# A nanobody against the helices and strand edge of an HMA domain

A cysteine near the end of a helix sits at the heart of this site, with a short loop on one side and the edge of a β-strand on the other. It belongs to the target, an HMA domain-containing protein from Campylobacterota, and the binder was a 122-residue nanobody. Nothing was measured at the bench: structures and effects on binding alike were computed.

Target sequence: MQKNVSKTNNGVKISFLGEVQKQNIVQMVQNCATGECECMSDTTKAKIREMRVEGADGNVELNLEGEVSVEEIREALSRSKVLKGE

Starting nanobody: EVQLVESGGGVVQPGGSLRLSCAASGFTFSKYAMMWYRQAAGIERELIASITQKGNTHYVDSVKGRFTISRDNSENTMYLQMNSLRAEDTGLYYCAARVLRGGPYVSVTGYWGQGTLVTVSS

Here is the predicted structure of the unmutated complex.
């Protein structure tokens, strides 16, 4: 699975390519709504106003709206249990 | 649609206590984590406490042992019990949630209330 993180006008976009299921990315986003997300710091969470998941299996985009940096998002992705396992 | 309304703020002396409430509507409260944020003058809003949909709690170091977050899913209400208040606790207190929205794509949107003012002064 390949992950590309890029800055957008309103935040950060993450492109997931290859062996990725859309439902796994949806679950990661849902965990932030339920409070079970352990990958992001409290400061990073506070800066995100919206998360959107688009695409299909093998080509998924996660758009984050907020004043977040590419670097803090790359670090958060490296900690995600959903992306590392099931 | 989604509404979060804080209450319980006021003026209190150092060492005193306040209990804040956050009434929620427009979403299935029991499915979502809830958060308290604080904003002091000239400072960006900071997360101070959160509670998951299962009831697990998290606090920043500056409030641990003094503040207790709780929720009552039958009342669609979150609370913040604030004890041993200090001057540096003065600020505008917001409740917040990130709510899952359906549609042509999956999205999670953050919502905040308008805030309730807490003033700790001698």
């Amino acid at each position: 699975m390949q992950k590309n993180v890029s800055k957008t006008n309103n935040g950060v976009k993450i492109s997931f390519l290859g062996e990725v299921q859309k439902q796994n990315i949806v679950q990661m986003v849902q965990n932030c709504a339920t409070g079970e997300c352990e990958c992001m710091s409290d400061t990073t969470k506070a800066k995100i106003r919206e998360m959107r998941v688009e695409g299909a299996d093998g080509n998924v985009e996660l758009n984050l709206e907020g004043e977040v940096s590419v670097e803090e998002i790359r670090e958060a992705l490296s900690r995600s249990k959903v992306l590392k396992g099931e | 649609e989604v509404q979060l309304v804080e209450s319980g703020g006021g003026v209190v002396q150092p060492g005193g206590s306040l209990r804040l409430s956050c009434a929620a509507s427009g979403f299935t409260f029991s499915k979502y984590a809830m958060m308290w944020y604080r904003q002091a003058a000239g400072i960006e809003r900071e997360l101070i406490a959160s509670i998951t949909q299962k009831g697990n709690t998290h606090y920043v170091d500056s409030v641990k042992g003094r503040f207790t977050i709780s929720r009552d899913n039958s009342e669609n209400t979150m609370y913040l019990q604030m004890n041993s208040l200090r001057a540096e606790d003065t600020g505008l207190y917001y409740c917040a949630a990130r709510v899952l929205r359906g549609g042509p794509y999956v999205s999670v949107t953050g919502y905040w209330g308008q805030g309730t003012l807490v003033t700790v002064s001698s």

Residues are numbered sequentially along each chain, not by an antibody scheme. In the starting model, the binder's CDR3 ran alongside the target strand, making backbone hydrogen bonds to Arg49, Met51 and Val53. CDR1 and CDR2 covered target Ala33 through Glu36, and the framework leaned on target Asp42 and Ala46.

## The CDR3 strand and CDR2

The first mutant had leucine in place of binder Thr52 and histidine in place of Val108. The threonine had rested on target Gly35, while the valine lay against target Val29 and Ala33 and paired its backbone with Met51. The result was predicted to bind more loosely than the start and was dropped. No reliable pose emerged, so crowding by either larger side chain was only a guess.

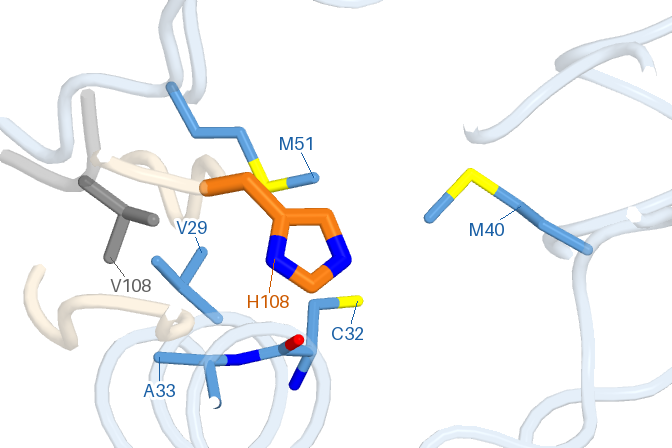
Histidine in place of Val108, laid onto the earlier pose by target Val29, Cys32, Ala33, Met40 and Met51, with the old side chain gray, the new one orange and target residues blue. The close-ups each come from a single predicted structure, whose polar contacts are dashed; the text follows the consensus of the predictions, so the two can differ.

Next came histidine in place of binder Gly110, which had offered only a backbone hydrogen bond to target Arg49. Taken on its own, the replacement appeared to favor binding in the model, and it was carried forward. Histidine kept that bond and lay against target Ala46 and Arg49, probably covering surface that glycine left bare. Binder Arg98 also gained a hydrogen bond to the backbone of target Cys32, and binder Ser107 met target Glu50.

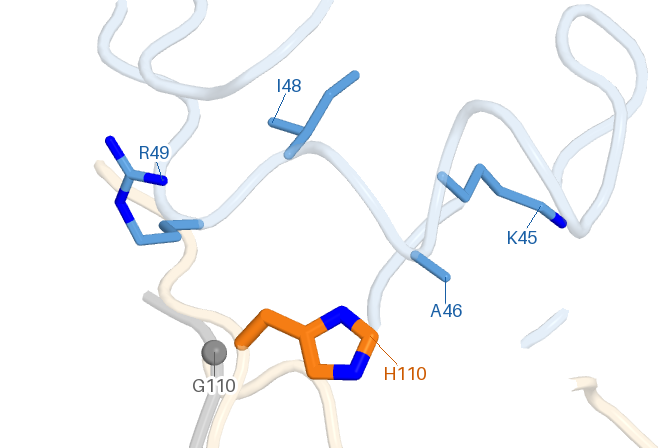
Histidine in place of Gly110, with target Lys45, Ala46, Ile48 and Arg49.

In CDR2, arginine went in place of Asn56, which had no lasting contact with the target. Set against the best design so far, this mutant was predicted to be an equivalent binder, so asparagine stayed. The arginine formed a salt bridge with target Glu36. Binder Lys54 had paired with that glutamate from the start, perhaps leaving little for a second positive charge to gain.

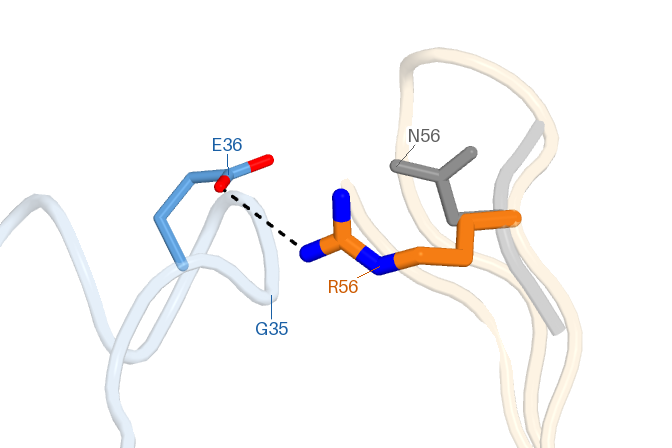
Arginine in place of Asn56, with target Gly35 and Glu36.

## The base of CDR3

One mutant combined asparagine in place of binder Arg98 with lysine in place of Arg101. Arg98 had bonded to the backbone of target Cys32 and lain against the like-charged target Lys45, whereas Arg101 had no regular partner. Predicted binding was far looser, and both replacements were discarded. The complex could not be placed with confidence. Position 98 was the likelier culprit, being in the interface, but the pair did not separate the two.

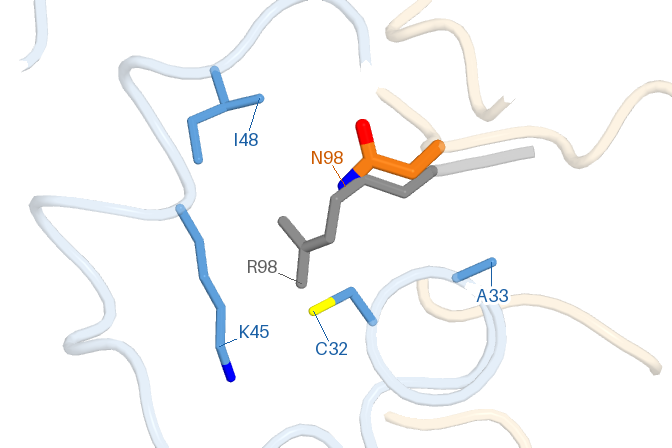
Asparagine in place of Arg98, with target Cys32, Ala33, Lys45 and Ile48.

Tyrosine was then put in place of both Arg98 and Val108, the binder residues facing target Cys32 and Lys45 and target Val29, Ala33 and Met51, respectively. Taken together, the replacements were computed to disfavor binding strongly and were not kept. There was no trustworthy pose to inspect. Two rings may have been too bulky beside the same helix, though either alone could have caused the loss.

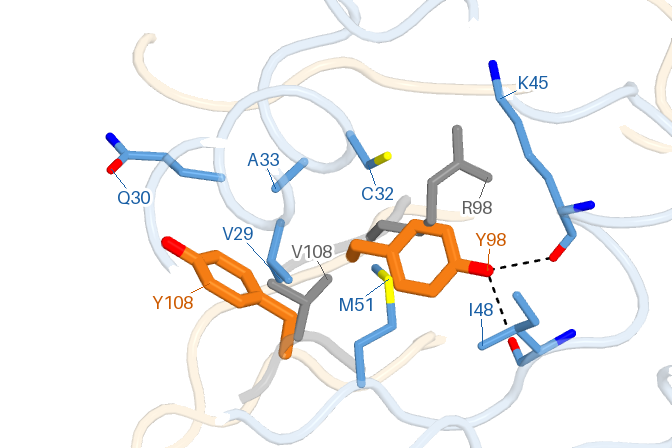
Tyrosines in place of Val108 and Arg98, with target Val29, Gln30, Cys32, Ala33, Lys45, Ile48 and Met51.

Valine in place of binder Arg98 changed only the side chain that met target Cys32 and Lys45. Against the best design so far, this mutant was a far weaker predicted binder, and arginine remained. With no dependable pose, the reason was an inference: short, β-branched valine removed the clash of charges, but could neither hydrogen-bond through its side chain nor reach as far.

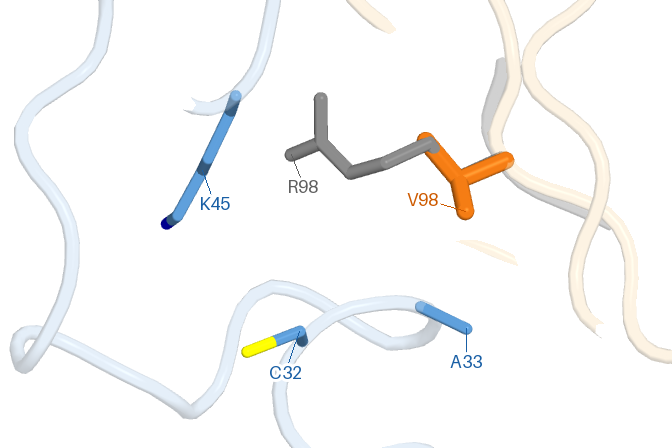
Valine in place of Arg98, with target Cys32, Ala33 and Lys45.

## The rim of the interface

Phenylalanine in place of binder Tyr105 took the hydroxyl off a ring that lay on target Arg52 and Glu54. The resulting nanobody was predicted to bind about as tightly as before, and tyrosine was retained. Phenylalanine covered the same residues, suggesting that the ring did the work. Elsewhere, binder His110 lost touch with target Ala46 at no evident cost.

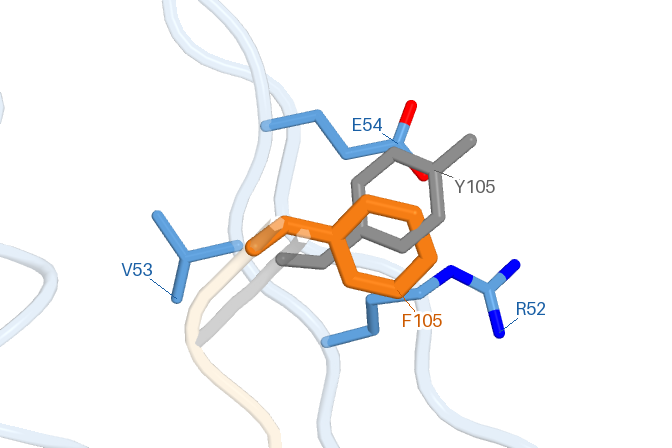
Phenylalanine in place of Tyr105, with target Arg52, Val53 and Glu54.

The next mutant carried arginine in place of binder Gln53 and asparagine in place of Leu100. Gln53 had held target Thr34 through packing and a backbone hydrogen bond, while Leu100 merely grazed target Gln30 and Ala33. Together the replacements appeared neutral for modelled binding and were left behind. Arg53 kept the hold on Thr34 and added a salt bridge to target Glu36, and Asn100 stayed marginal. Binder Ser107 traded its packing against target Glu50 and Arg52 for a hydrogen bond to Glu50. Once again, an extra bridge to Glu36 came with no net gain.

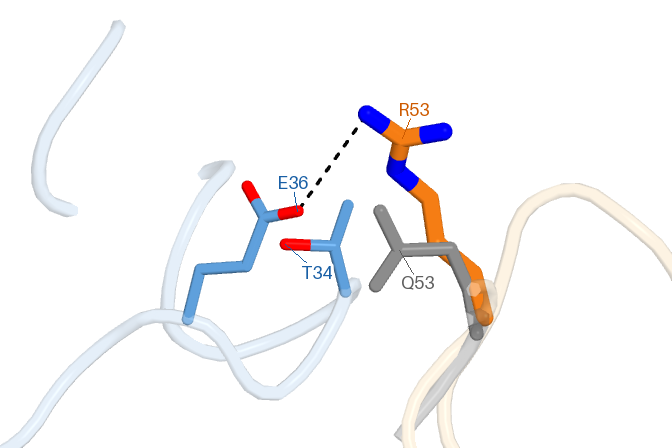
Arginine in place of Gln53, with target Thr34 and Glu36.

In CDR1, serine stood in place of Lys31, which had only brushed target Thr34. Compared with the best design so far, the mutant was an equivalent binder by prediction and was not adopted. Serine brushed the same residue, and binder His110 slipped off target Ala46. Position 31 seemed too peripheral for its charge to matter much.

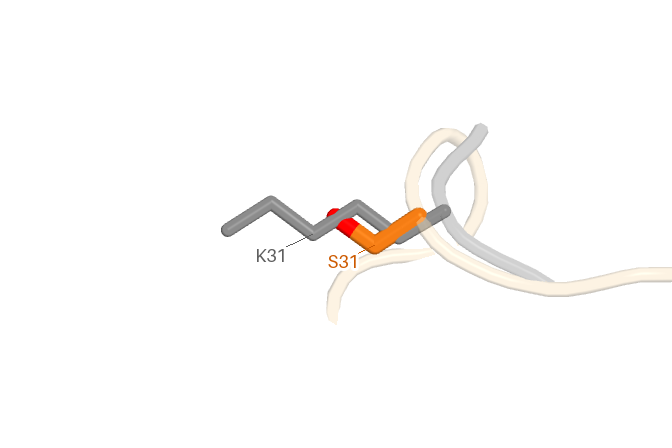
Serine in place of Lys31, with no target residue near enough to be drawn.

## CDR3 between helix and strand

Leucine in place of binder Arg98 came together with threonine in place of Ser107. The arginine had sat by target Cys32 and Lys45, and the serine against target Glu50 and Arg52. This mutant was predicted to bind more tightly and became the best design so far.

Leu98 nestled against target Cys32, Ala33 and Met51, and Thr107 against Glu50. Along the binder strand, Val108 shifted its packing from target Ala33 to Met51, Thr109 gained a hydrogen bond to target Glu50, and His110 gained one to the backbone of target Ile48. Leucine plausibly relieved the charge repulsion while reaching nonpolar surface that valine could not, and threonine tends to favor strands. Neither was tested alone, so the credit belonged to the pair.

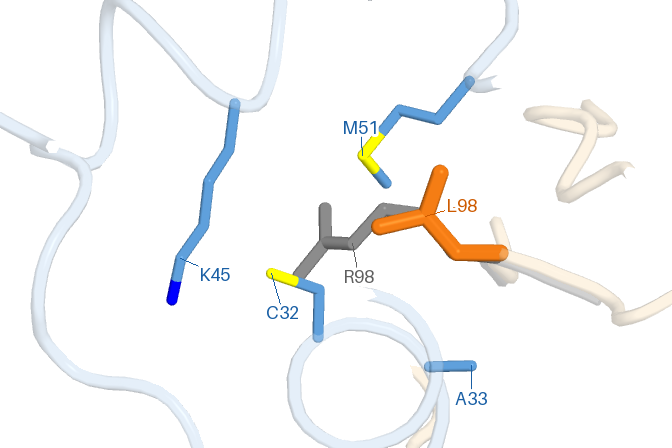
Leucine in place of Arg98, with target Cys32, Ala33, Lys45 and Met51.

Proline was tried in place of binder His110, which by then lay on target Ala46 and Arg49 and bonded to the backbones of target Lys45, Ile48 and Arg49. On its own, the replacement was predicted to disfavor binding severely, so histidine stayed. No convincing pose was found. Proline lacks both the imidazole and a backbone NH, and it probably disrupted the strand pairing that even glycine had supported.

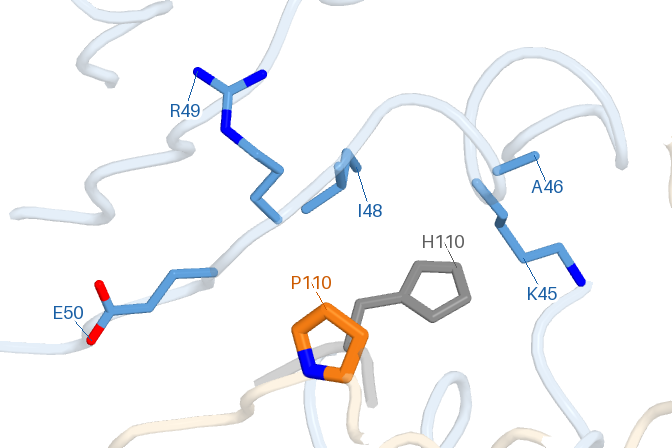
Proline in place of His110, with target Lys45, Ala46, Ile48, Arg49 and Glu50.

Valine in place of binder Leu100 shortened a side chain that just skimmed target Gln30. Set beside the best design so far, this mutant was computed to bind about equally well, and leucine was kept. Valine made only glancing contact with target Gln30 and Ala33, consistent with a side chain that contributed little.

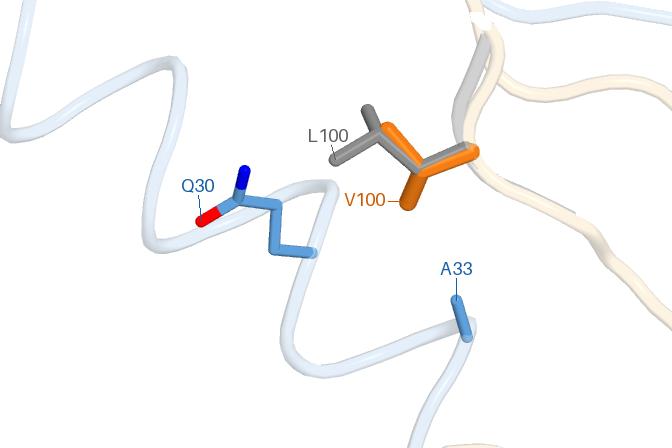
Valine in place of Leu100, with target Gln30 and Ala33.

The next replacement was tryptophan in place of binder Thr109, the hydrogen-bond partner of target Glu50. The resulting binder was far looser in the prediction and was set aside. Its pose was uncertain, but exchanging a small, strand-favoring residue for a large indole may have cost both that bond and the local fit.

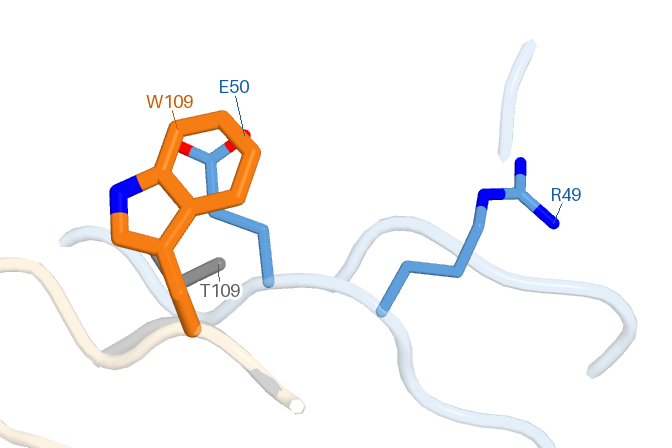
Tryptophan in place of Thr109, with target Arg49 and Glu50.

Tryptophan also went in place of binder Leu98, which had been seated against target Cys32, Ala33 and Met51. By itself, this appeared to disfavor modelled binding, and leucine remained. The indole still touched target Ala33 and Met51, and it reached Ile48 while giving up Cys32. Hydrophobicity alone was apparently not enough here, since the shape also had to suit the space.

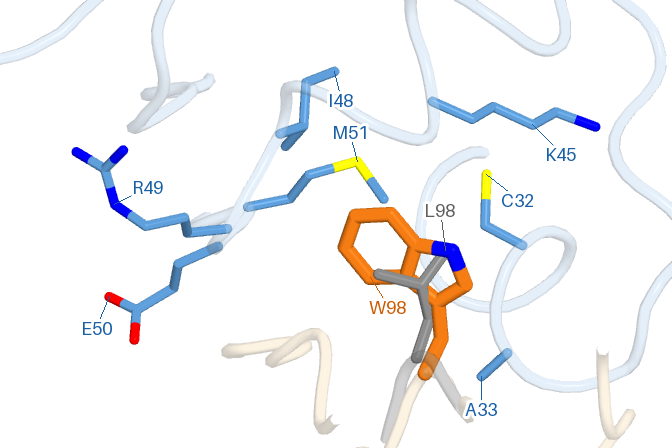
Tryptophan in place of Leu98, with target Cys32, Ala33, Lys45, Ile48, Arg49, Glu50 and Met51.

## CDR1 and CDR3 along the cysteine's helix

Aspartate was put in place of the binder's Ala33, which had paired its backbone with the target's own Ala33 and rested on target Thr34. Against the best design so far, the mutant was predicted to be a far weaker binder and was dropped. It gave no settled pose. One possibility was that aspartate held its charge close to the paired backbones, shielded from water and short of a partner.

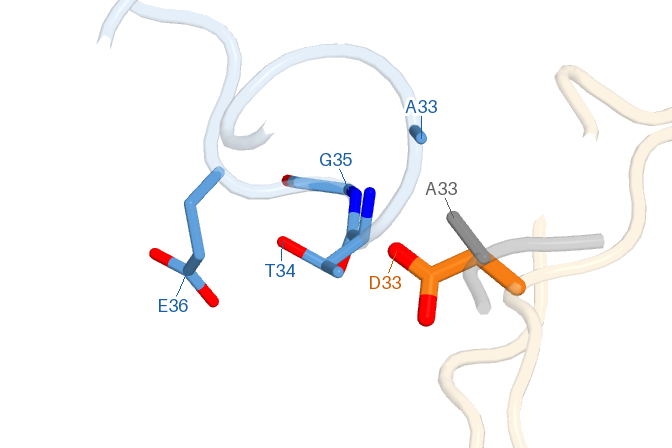
Aspartate in place of binder Ala33, with target Ala33, Thr34, Gly35 and Glu36.

In CDR3, arginine went in place of Gly102, which had made no consistent contact with the target. The resulting nanobody was predicted to bind far more tightly, and the replacement was carried forward. Arg102 hydrogen-bonded to target Gln30, and binder Thr107 came to rest on target Arg52. The long side chain probably gave the loop another anchor. Losing a flexible glycine may also have helped, since the new contacts seemed modest for so large a gain.

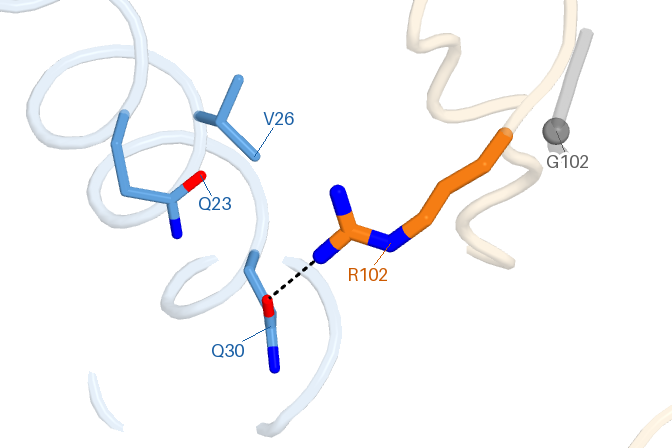
Arginine in place of Gly102, with target Gln23, Val26 and Gln30.

Proline then stood in place of binder Leu100, which now lay against target Gln30. Taken alone, it was computed to disfavor binding heavily and was not kept. Pro100 sat on target Ala33 instead, and binder Thr107 lost its contact with target Arg52. Because valine and asparagine had been tolerated in earlier designs, proline's constraint on the loop backbone was the likelier cause.

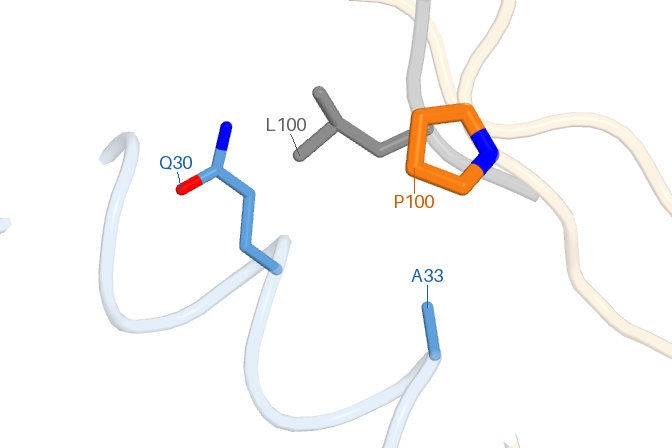
Proline in place of Leu100, with target Gln30 and Ala33.

Glutamate in place of binder Ala33 revisited the residue that bonded to the backbone of target Ala33 and touched Thr34. Set against the best design so far, this mutant was an equivalent predicted binder, and alanine stayed. Glutamate preserved both contacts, added packing on target Gly35 and formed a salt bridge with target Lys45. Its extra methylene perhaps let the charge reach a partner that aspartate could not, just repaying the cost of leaving water.

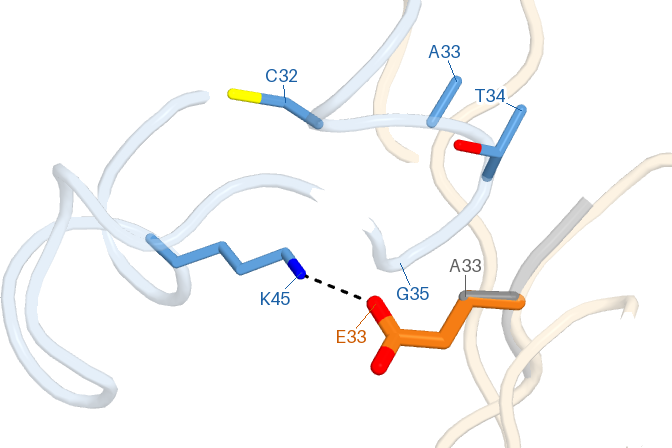
Glutamate in place of binder Ala33, with target Cys32, Ala33, Thr34, Gly35 and Lys45.

## The whole interface

The best design overall had leucine in place of Arg98, arginine in place of Gly102, threonine in place of Ser107 and histidine in place of Gly110, all in CDR3. It was predicted to bind far better than the start, and its interface was modelled with confidence.

Final nanobody: EVQLVESGGGVVQPGGSLRLSCAASGFTFSKYAMMWYRQAAGIERELIASITQKGNTHYVDSVKGRFTISRDNSENTMYLQMNSLRAEDTGLYYCAALVLRRGPYVTVTHYWGQGTLVTVSS

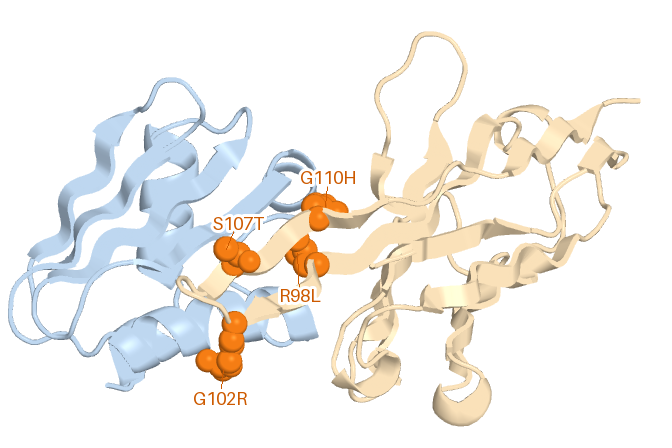
The whole final complex, with the target pale blue, the binder pale orange and the side chains that differ from the start as orange spheres.

The predictions favored a binder whose positions 106, 108 and 110 paired backbones with target Val53, Met51 and Arg49. Along that binder strand they favored histidine at 110, reaching toward target Lys45 through Arg49, and threonine at 109, facing target Glu50. Valine suited 108, although larger residues there were tested only alongside other replacements. The preferred design had a medium-sized nonpolar leucine at 98 against target Cys32 and Ala33, accompanied by threonine at 107, and a long hydrogen-bond donor, arginine, at 102 for target Gln30.

On the binder, the predictions argued against proline at 100 or 110, tryptophan at 98 or 109, valine at 98 and aspartate at 33. Positions 31, 53, 56 and 105 tolerated the replacements tried, but added salt bridges to target Glu36 or Lys45 brought no predicted advantage. The computed gains came from well-fitted CDR3 side chains that left the backbone pairing intact.